# Side-chain changes in a nanobody against ELAV-like protein 1

The target was an RRM domain of human ELAV-like protein 1.

Target sequence: WCIFIYNLGQDADEGILWQMFGPFGAVTNVKVIRDFNTNKCKGFGFVTMTNYEEAAMAIASLNGYRLGDKILQVSFKTN

Starting nanobody, numbered sequentially along the chain: QVQLVESGGGLVQAGDSLTLSCAASGRTFSDYAMGWFRQHPGKEREFVASISPGLNLTYYADSVKGRFTISRDDVKNMVYLQMNSLKPEDTAVYYCAAGDRRTLRMRASDVAYWGQGTQVTVSS

The two are predicted to dock like this:
Amino acid sequence: WCIFIYNLGQDADEGILWQMFGPFGAVTNVKVIRDFNTNKCKGFGFVTMTNYEEAAMAIASLNGYRLGDKILQVSFKTN
Amino acid sequence: QVQLVESGGGLVQAGDSLTLSCAASGRTFSDYAMGWFRQHPGKEREFVASISPGLNLTYYADSVKGRFTISRDDVKNMVYLQMNSLKPEDTAVYYCAAGDRRTLRMRASDVAYWGQGTQVTVSS
């Protein structure tokens, strides 16, 4: 189950994604999307969890958290 | 009302460790994100670290990451800042802060309650 995170700060790394989602269950992958030239976060990333109910709980708990002047958006990734 | 009282500041040498403590009074301590800010002479308060209630999500300023550790004890209404490998650049007045529960990284403008501050001086 893939989770989308938006409004990450420019200095966000995979470590913050592991910390945020790890308490909810089994996380298999995290990814911060970076600008190729600056290596700064483009403001979004992805987290993969194996259990749907744990992923849903993570989304419900983390969506709307304040990160400085931004409000995090956390949802299931849509394709 | 929440009251915050810092302690544990002092004069130390570069490379030393210190632990700051913040005692919170009030029935709603567990509803707040807690944090530490510091103020260098002639500068504005800057974010150091924060810890969310419940999940205990932590966030650190880059300048202290790997050296400082924030923790909280919601039974004792205490917040701690373990400061290791102190540098002269860490010299500041350190403030305990309380803000909205759903905060991963605080802005000074969003802090609801401040402590009085405790001086940390790191000599070379």
């Amino acid at each position: 189950w893939c989770i989308f995170i938006y409004n990450l700060g420019q200095d966000a790394d995979e470590g913050i994604l592991w910390q945020m989602f790890g308490p909810f269950g089994a996380v298999t992958n995290v990814k911060v999307i970076r600008d190729f030239n600056t290596n700064k976060c483009k403001g979004f990333g992805f987290v993969t969890m194996t259990n749907y109910e744990e992923a849903a709980m993570a989304i419900a708990s983390l969506n709307g958290y304040r990160l400085g002047d931004k409000i995090l958006q956390v949802s299931f990734k849509t394709n | 009302q929440v009251q915050l009282v810092e302690s544990g500041g002092g004069l130390v040498q570069a490379g030393d460790s210190l632990t700051l403590s913040c005692a919170a009074s009030g029935r709603t301590f567990s509803d707040y994100a807690m944090g530490w800010f510091r103020q260098h002479p002639g500068k504005e308060r800057e974010f150091v670290a924060s810890i969310s209630p419940g999940l205990n999500l932590t966030y650190y300023a880059d300048s202290v990451k790997g050296r400082f550790t924030i923790s909280r004890d919601d039974v004792k209404n205490m917040v701690y800042l373990q400061m290791n490998s102190l540098k002269p650049e860490d010299t500041a007045v350190y403030y305990c802060a309380a803000g909205d529960r759903r905060t991963l990284r605080m802005r000074a403008s969003d802090v609801a309650y401040w402590g009085q501050g405790t001086q940390v001086t790191v000599s070379s």

All structures and outcomes described here were computed, and none was measured in an experiment.

## Step 1: Position 105

Changing the binder's arginine 105 to lysine, in CDR3, was predicted to be advantageous. Both residues made backbone hydrogen bonds with target Arg66 and Gly68 and lay against Leu67, but lysine also packed against Gly68. The slimmer side chain may have fitted better while keeping the positive charge. This variant became the parent sequence.

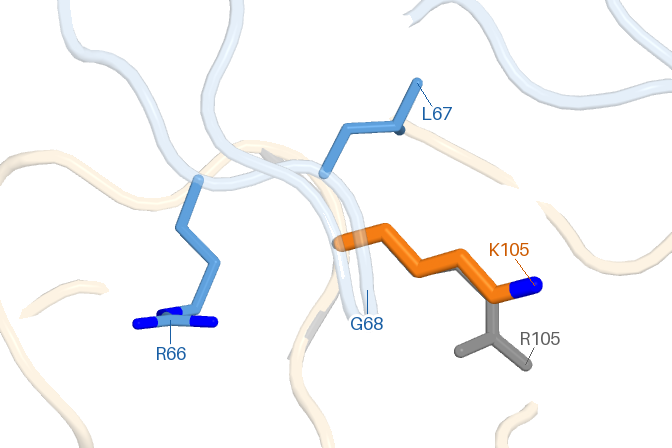
Arginine 105 (gray) to lysine (orange), with target Arg66, Leu67 and Gly68 in blue. These views use one predicted model apiece and draw its polar contacts as dashes; the discussion ignores those that don't recur across predictions.

## Step 2: Positions 55, 103 and 105

Leucine 55 to phenylalanine in CDR2, with threonine 103 to histidine and lysine 105 to serine in CDR3, gave a large predicted loss. The old residues had touched target Phe24, Arg66 and the Arg66–Gly68 stretch, respectively. The variant could not be placed reliably on the target, and no single change could be blamed.

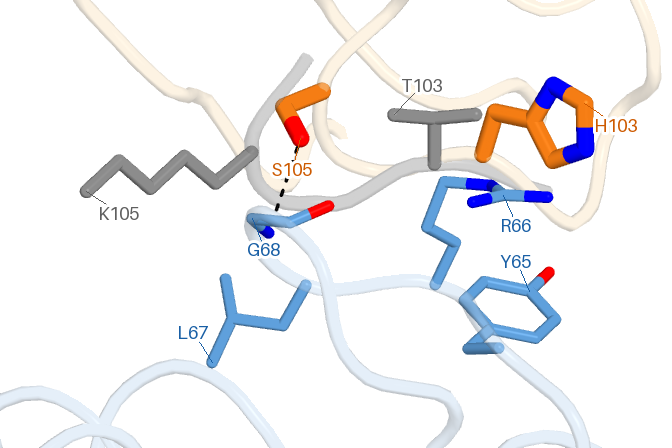
Lysine 105 to serine and threonine 103 to histidine, with target Tyr65 through Gly68.

## Step 3: Positions 56, 58 and 104

Asparagine 56 to glutamine and threonine 58 to phenylalanine in CDR2, with leucine 104 to isoleucine in CDR3, outperformed the parent sequence in silico. Position 56 still only grazed target Gln19. Phe58 replaced threonine's side-chain hydrogen bond to Gln19 with packing and kept the backbone bond.

Ile104 retained its contacts with target Arg66 and Leu67 and exchanged Ile16 for Met20 and Tyr65. Binder Leu57 also gained packing against target Tyr65, as did binder Asp110 against Arg66. A better hydrophobic fit was a plausible cause, though the changes were not separated. All three were carried forward.

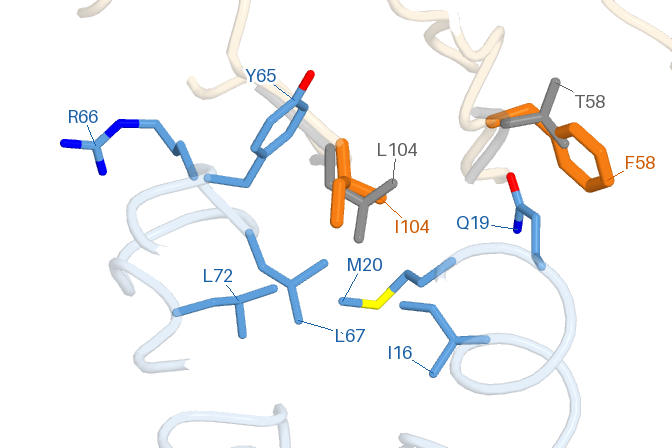
Leucine 104 to isoleucine and threonine 58 to phenylalanine, with target Ile16, Gln19, Met20, Tyr65 and Leu67.

## Step 4: Positions 56, 58 and 104

Glutamine 56 to asparagine, phenylalanine 58 to threonine and isoleucine 104 to proline were together predicted to be severely damaging. No dependable complex emerged. Because the first two changes restored starting residues, proline was the likeliest cause: it lacks an amide hydrogen and could have disrupted backbone pairing with target Arg66.

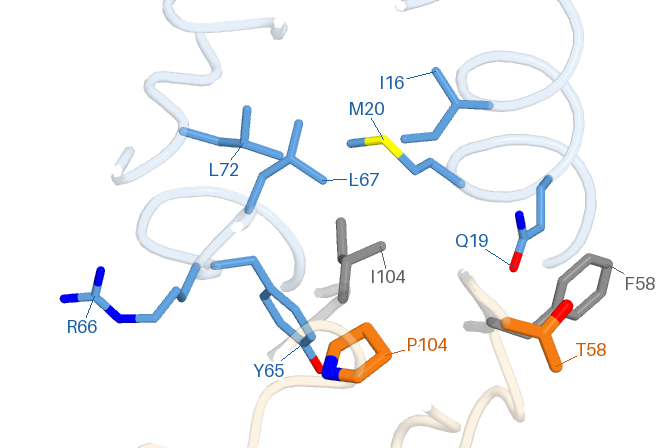
Isoleucine 104 to proline and phenylalanine 58 to threonine, overlaid on the parent pose near target Gln19, Met20 and Arg66.

## Step 5: Positions 102, 103 and 105

With arginine 102 to histidine, threonine 103 to valine and lysine 105 to histidine, the design was expected to be a much weaker binder. These CDR3 residues had run along the target from Ser61 to Gly68, and the variant's placement was uncertain. Losing two long, positive side chains may have contributed.

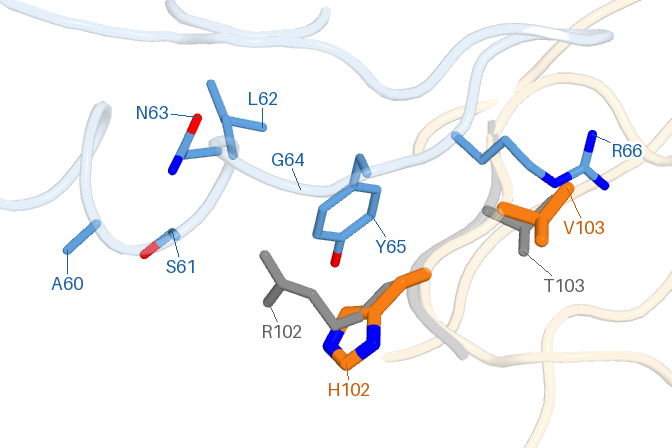
Arginine 102 to histidine and threonine 103 to valine, with target Ala60 through Arg66.

## Step 6: Position 110

Aspartate 110 to asparagine, in CDR3, produced a large predicted loss. Asp110 had packed against target Arg66 and formed a salt bridge with it, whereas the variant had no convincing binding mode. Asparagine is similar in size but neutral, which suggested that the negative charge mattered.

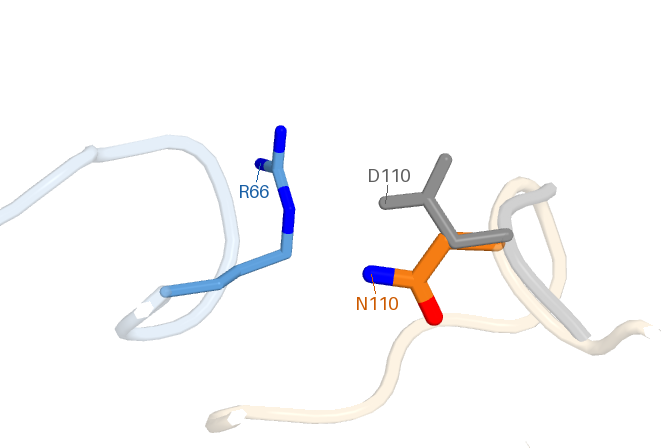
Aspartate 110 to asparagine, overlaid on the parent pose beside target Arg66.

## Step 7: Positions 57, 105 and 107

Leucine 57 to isoleucine in CDR2, with lysine 105 to glycine and arginine 107 to lysine in CDR3, greatly underperformed in silico. Ile57 touched target Met20 instead of Gln19 and Tyr65. Gly105 kept only its backbone bond to target Gly68, and Lys107 lacked arginine's salt bridge to target Asp69. Elsewhere, binder Tyr59 left target Ile16. A new backbone bond from binder Ile104 to Gly68 apparently did not offset these losses.

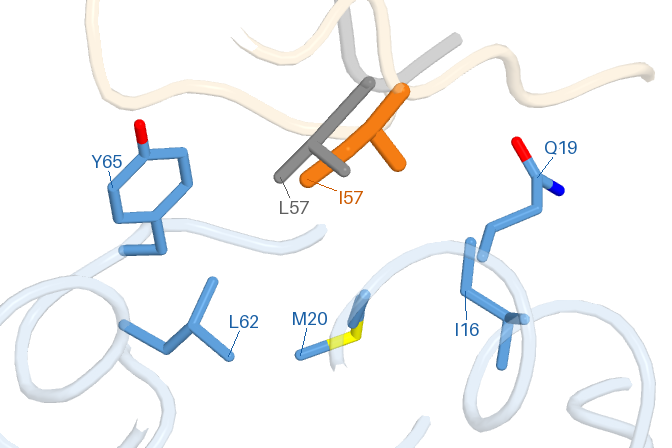
Leucine 57 to isoleucine, with target Gln19, Met20 and Tyr65.

## Step 8: Position 105

Lysine 105 to aspartate was predicted to be highly damaging. Lysine had rested against target Leu67 and Gly68, while the variant gave no trustworthy arrangement. A short, negative side chain may have been ill suited to a site so near target Asp69.

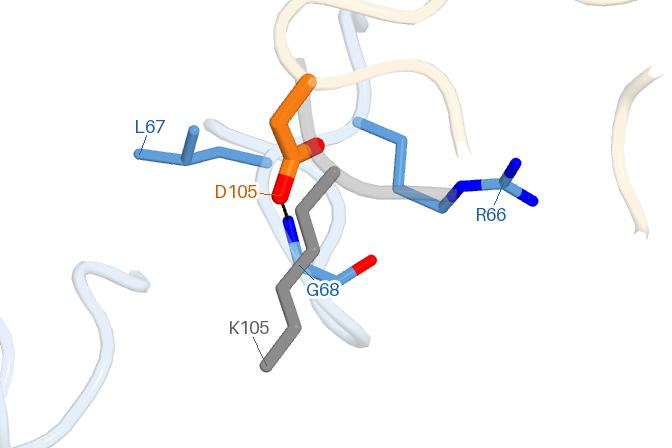
Lysine 105 to aspartate, with target Arg66, Leu67 and Gly68.

## Step 9: Position 104

Changing isoleucine 104 to tyrosine was expected to give a far weaker binder. Tyr104 reached target Ile16 and hydrogen-bonded to Gln19, but it lost contact with Tyr65, and binder Thr103 no longer packed against target Arg66. The bulky ring may have displaced the loop, at a cost that an extra hydrogen bond could not repay.

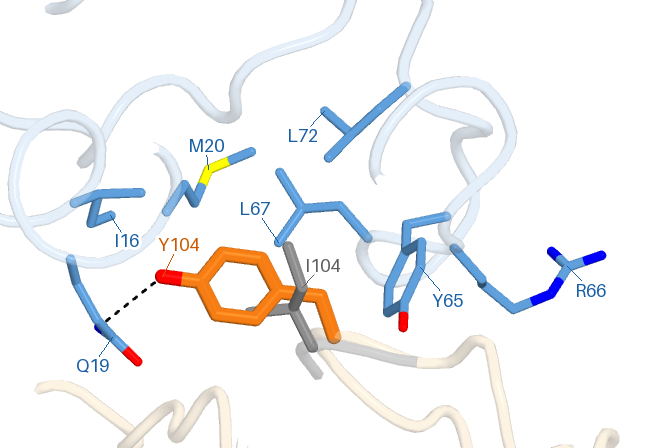
Isoleucine 104 to tyrosine, with target Ile16, Gln19, Met20, Tyr65 and Leu67.

## Step 10: Position 107

Arginine 107 to serine brought a predicted gain. Arginine had formed a salt bridge with target Asp69 but also sat close to the positive target Arg66. Serine still packed against target Gly68 and made a hydrogen bond to Asp69. Relief of repulsion plausibly outweighed the loss of both the salt bridge and the backbone bond from binder Lys105 to Arg66. Ser107 entered the parent sequence.

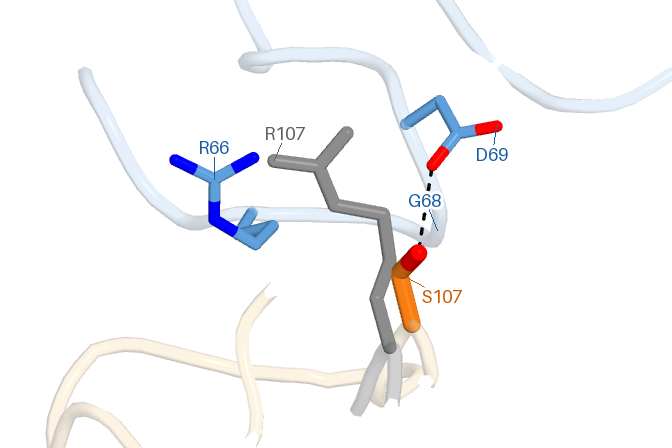
Arginine 107 to serine, with target Arg66, Gly68 and Asp69.

## Step 11: Position 55

Leucine 55 to glutamate underperformed by a wide margin in silico. Leucine had leaned on target Phe24, whereas glutamate found no lasting partner. A carboxylate was probably a poor match for that nonpolar ring.

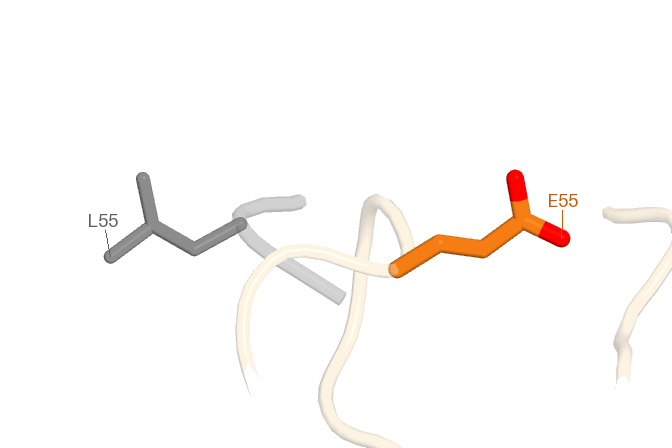
Leucine 55 to glutamate, with the old binder overlaid on the new pose and no target residue near enough to draw.

## Step 12: Position 105

For lysine 105 to methionine, the predicted loss was large. Methionine kept the packing against target Leu67 and Gly68 and the backbone bond to Gly68, so the contacts did not explain the result. Its similar length and lack of charge hinted that lysine's charge mattered.

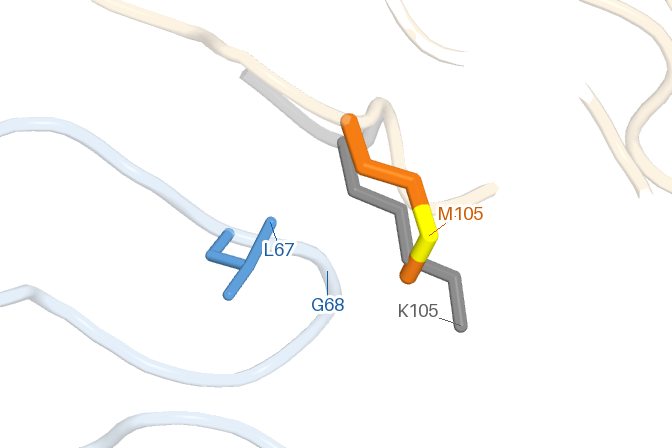
Lysine 105 to methionine, with target Leu67 and Gly68.

## Step 13: Positions 104, 105 and 107

Isoleucine 104 to leucine, lysine 105 to arginine and serine 107 to arginine restored the starting CDR3 and were predicted to be strongly damaging. Leu104 touched target Ile16 in place of Tyr65. Arg105 regained a backbone bond to target Arg66, but Arg107 again brought a positive charge near that residue. The retained CDR2 changes were evidently not enough to sustain the parent's performance.

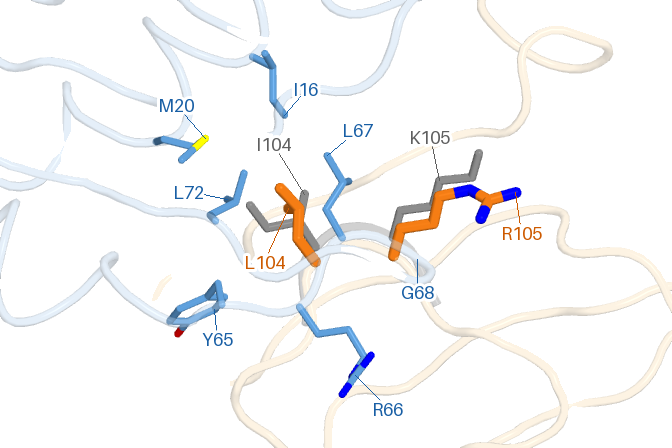
Isoleucine 104 to leucine and lysine 105 to arginine, with target Ile16, Met20 and Tyr65 through Gly68.

## Step 14: Position 102

After changing arginine 102 to glycine, a much weaker binder was expected. Arg102 had hydrogen-bonded to the backbone of target Ser61 and Asn63, packed against Tyr65 and paired its own backbone with Arg66. The variant had no well-defined position, perhaps because glycine both removed a side-chain anchor and loosened the loop.

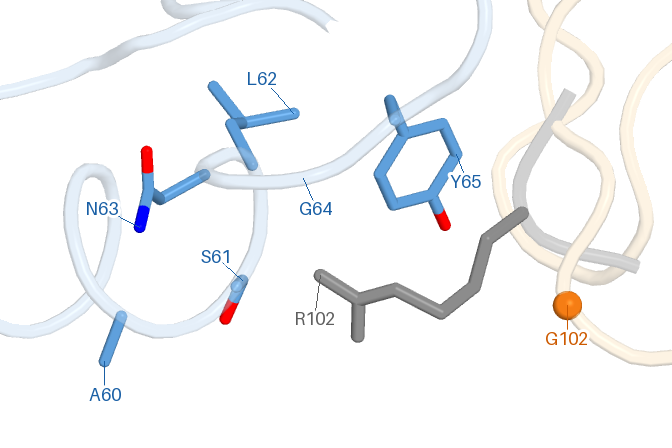
Arginine 102 to glycine, overlaid on the parent pose near target Ser61, Asn63 and Tyr65.

## Step 15: Position 105

Lysine 105 to asparagine led to a steep predicted loss. The model was too uncertain to show what became of the contacts with target Leu67 and Gly68. Polarity alone seemed unable to replace a long, positive side chain.

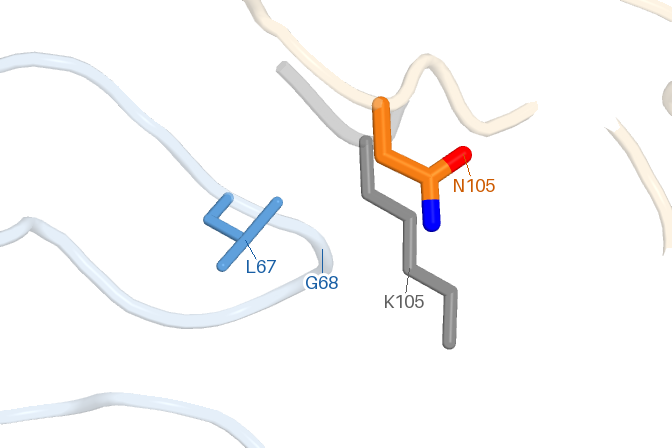
Lysine 105 to asparagine, with target Leu67 and Gly68.

## Step 16: Position 103

Threonine 103 to tryptophan was predicted to be very damaging. Threonine had sat against target Arg66, between two binder residues whose backbones bonded to it. No credible complex was obtained, possibly because the large indole crowded this pairing.

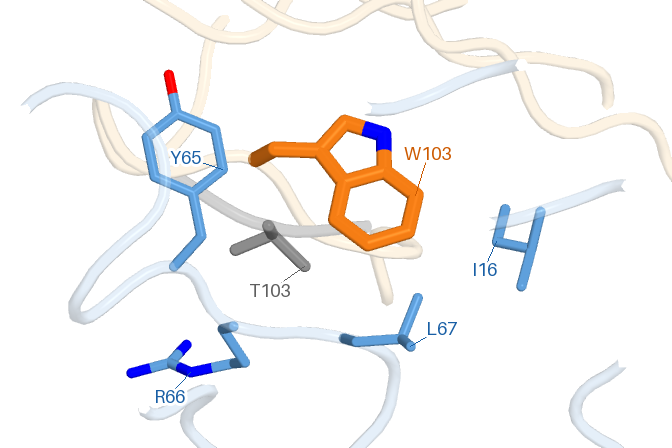
Threonine 103 to tryptophan, with target Ile16, Tyr65, Arg66 and Leu67.

## Step 17: Position 57

Leucine 57 to valine sharply underperformed in silico. Valine still touched target Gln19 and Met20 but no longer met Tyr65, and binder Arg102 lost its hydrogen bond to target Ser61. This position appeared to need enough reach to span the target's helix and strand.

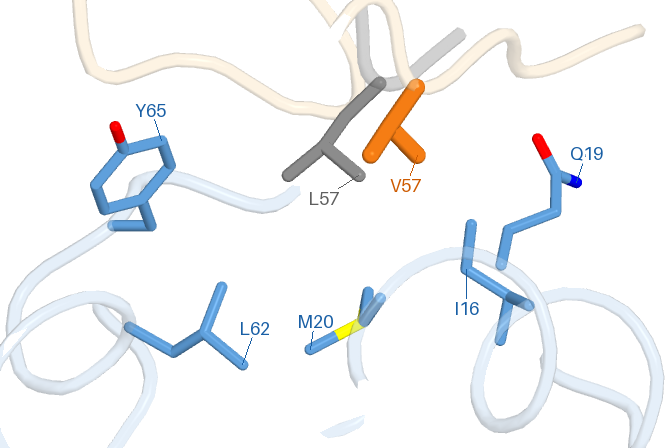
Leucine 57 to valine, with target Gln19, Met20 and Tyr65.

## Step 18: Positions 57, 58 and 110

Leucine 57 to phenylalanine, phenylalanine 58 to tyrosine and aspartate 110 to glutamate were predicted to be tolerated, with essentially no net effect. Phe57 added target Leu62 to leucine's contacts, Tyr58 engaged target Gln19 as before, and binder Leu55 gained target Pro23. Glu110 preserved the salt bridge to target Arg66 without aspartate's closeness to the negative Asp69. The extra contacts brought no clear advantage, and the parent sequence was kept.

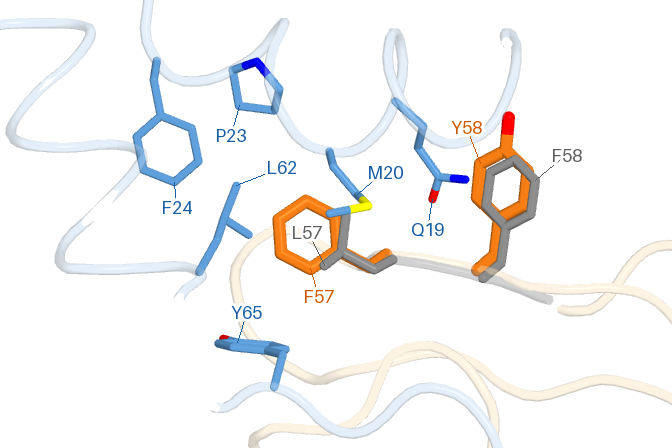
Leucine 57 to phenylalanine and phenylalanine 58 to tyrosine, with target Gln19, Met20, Leu62 and Tyr65.

## Step 19: Position 105

Changing lysine 105 to arginine was expected to yield a weaker binder. The contacts with target Leu67 and Gly68 were unchanged and offered no explanation. The loss agreed with step 1 and was milder than with methionine, asparagine or aspartate, suggesting that both positive charge and lysine's shape counted.

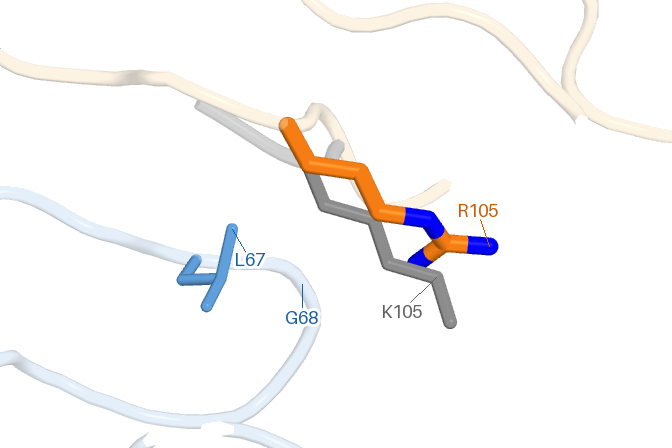
Lysine 105 to arginine, with target Leu67 and Gly68.

## The best design and what the predictions favored

The best design arose in step 10 and carried Gln56, Phe58, Ile104, Lys105 and Ser107. It far outperformed the starting nanobody in silico, although confidence in its modelled interface was moderate.

Final sequence: QVQLVESGGGLVQAGDSLTLSCAASGRTFSDYAMGWFRQHPGKEREFVASISPGLQLFYYADSVKGRFTISRDDVKNMVYLQMNSLKPEDTAVYYCAAGDRRTIKMSASDVAYWGQGTQVTVSS

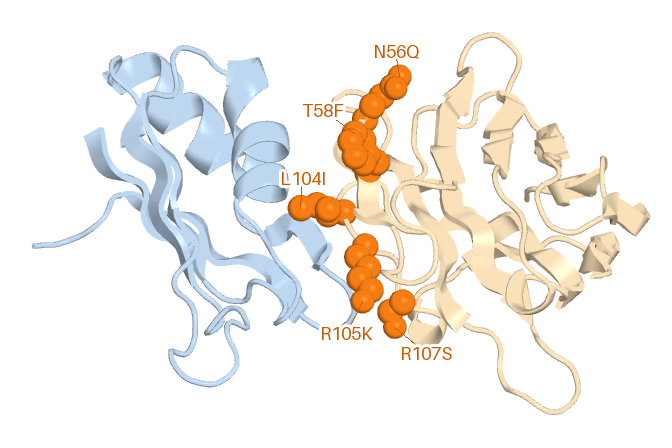
The final complex, with the target in pale blue, the binder in pale orange and the changed side chains as orange spheres.

In CDR3, the predictions favored a backbone paired with target Arg66 and Gly68. Along it, they favored arginine at binder position 102, a small residue such as threonine at 103, and a medium-sized aliphatic residue at 104 facing target Met20, Tyr65 and Leu67. Lysine was preferred to every alternative tried at 105. Near target Arg66, the preferences were a small, neutral serine at 107 and an acidic side chain at 110.

In CDR2, they favored hydrophobic packing: leucine at 55 against target Phe24, and a residue at 57 long enough to reach target Tyr65. An aromatic residue at 58 beside target Gln19, and binder Tyr59 against target Ile16 and Leu67, completed this surface, though neither was tested alone.

The predictions argued against glutamate at 55, shortening 57, removing the side chain at 102, bulky aromatics at 103 or 104, and probably proline at 104. They also disfavored arginine at 107 and giving up the positive charge at 105 or the negative charge at 110.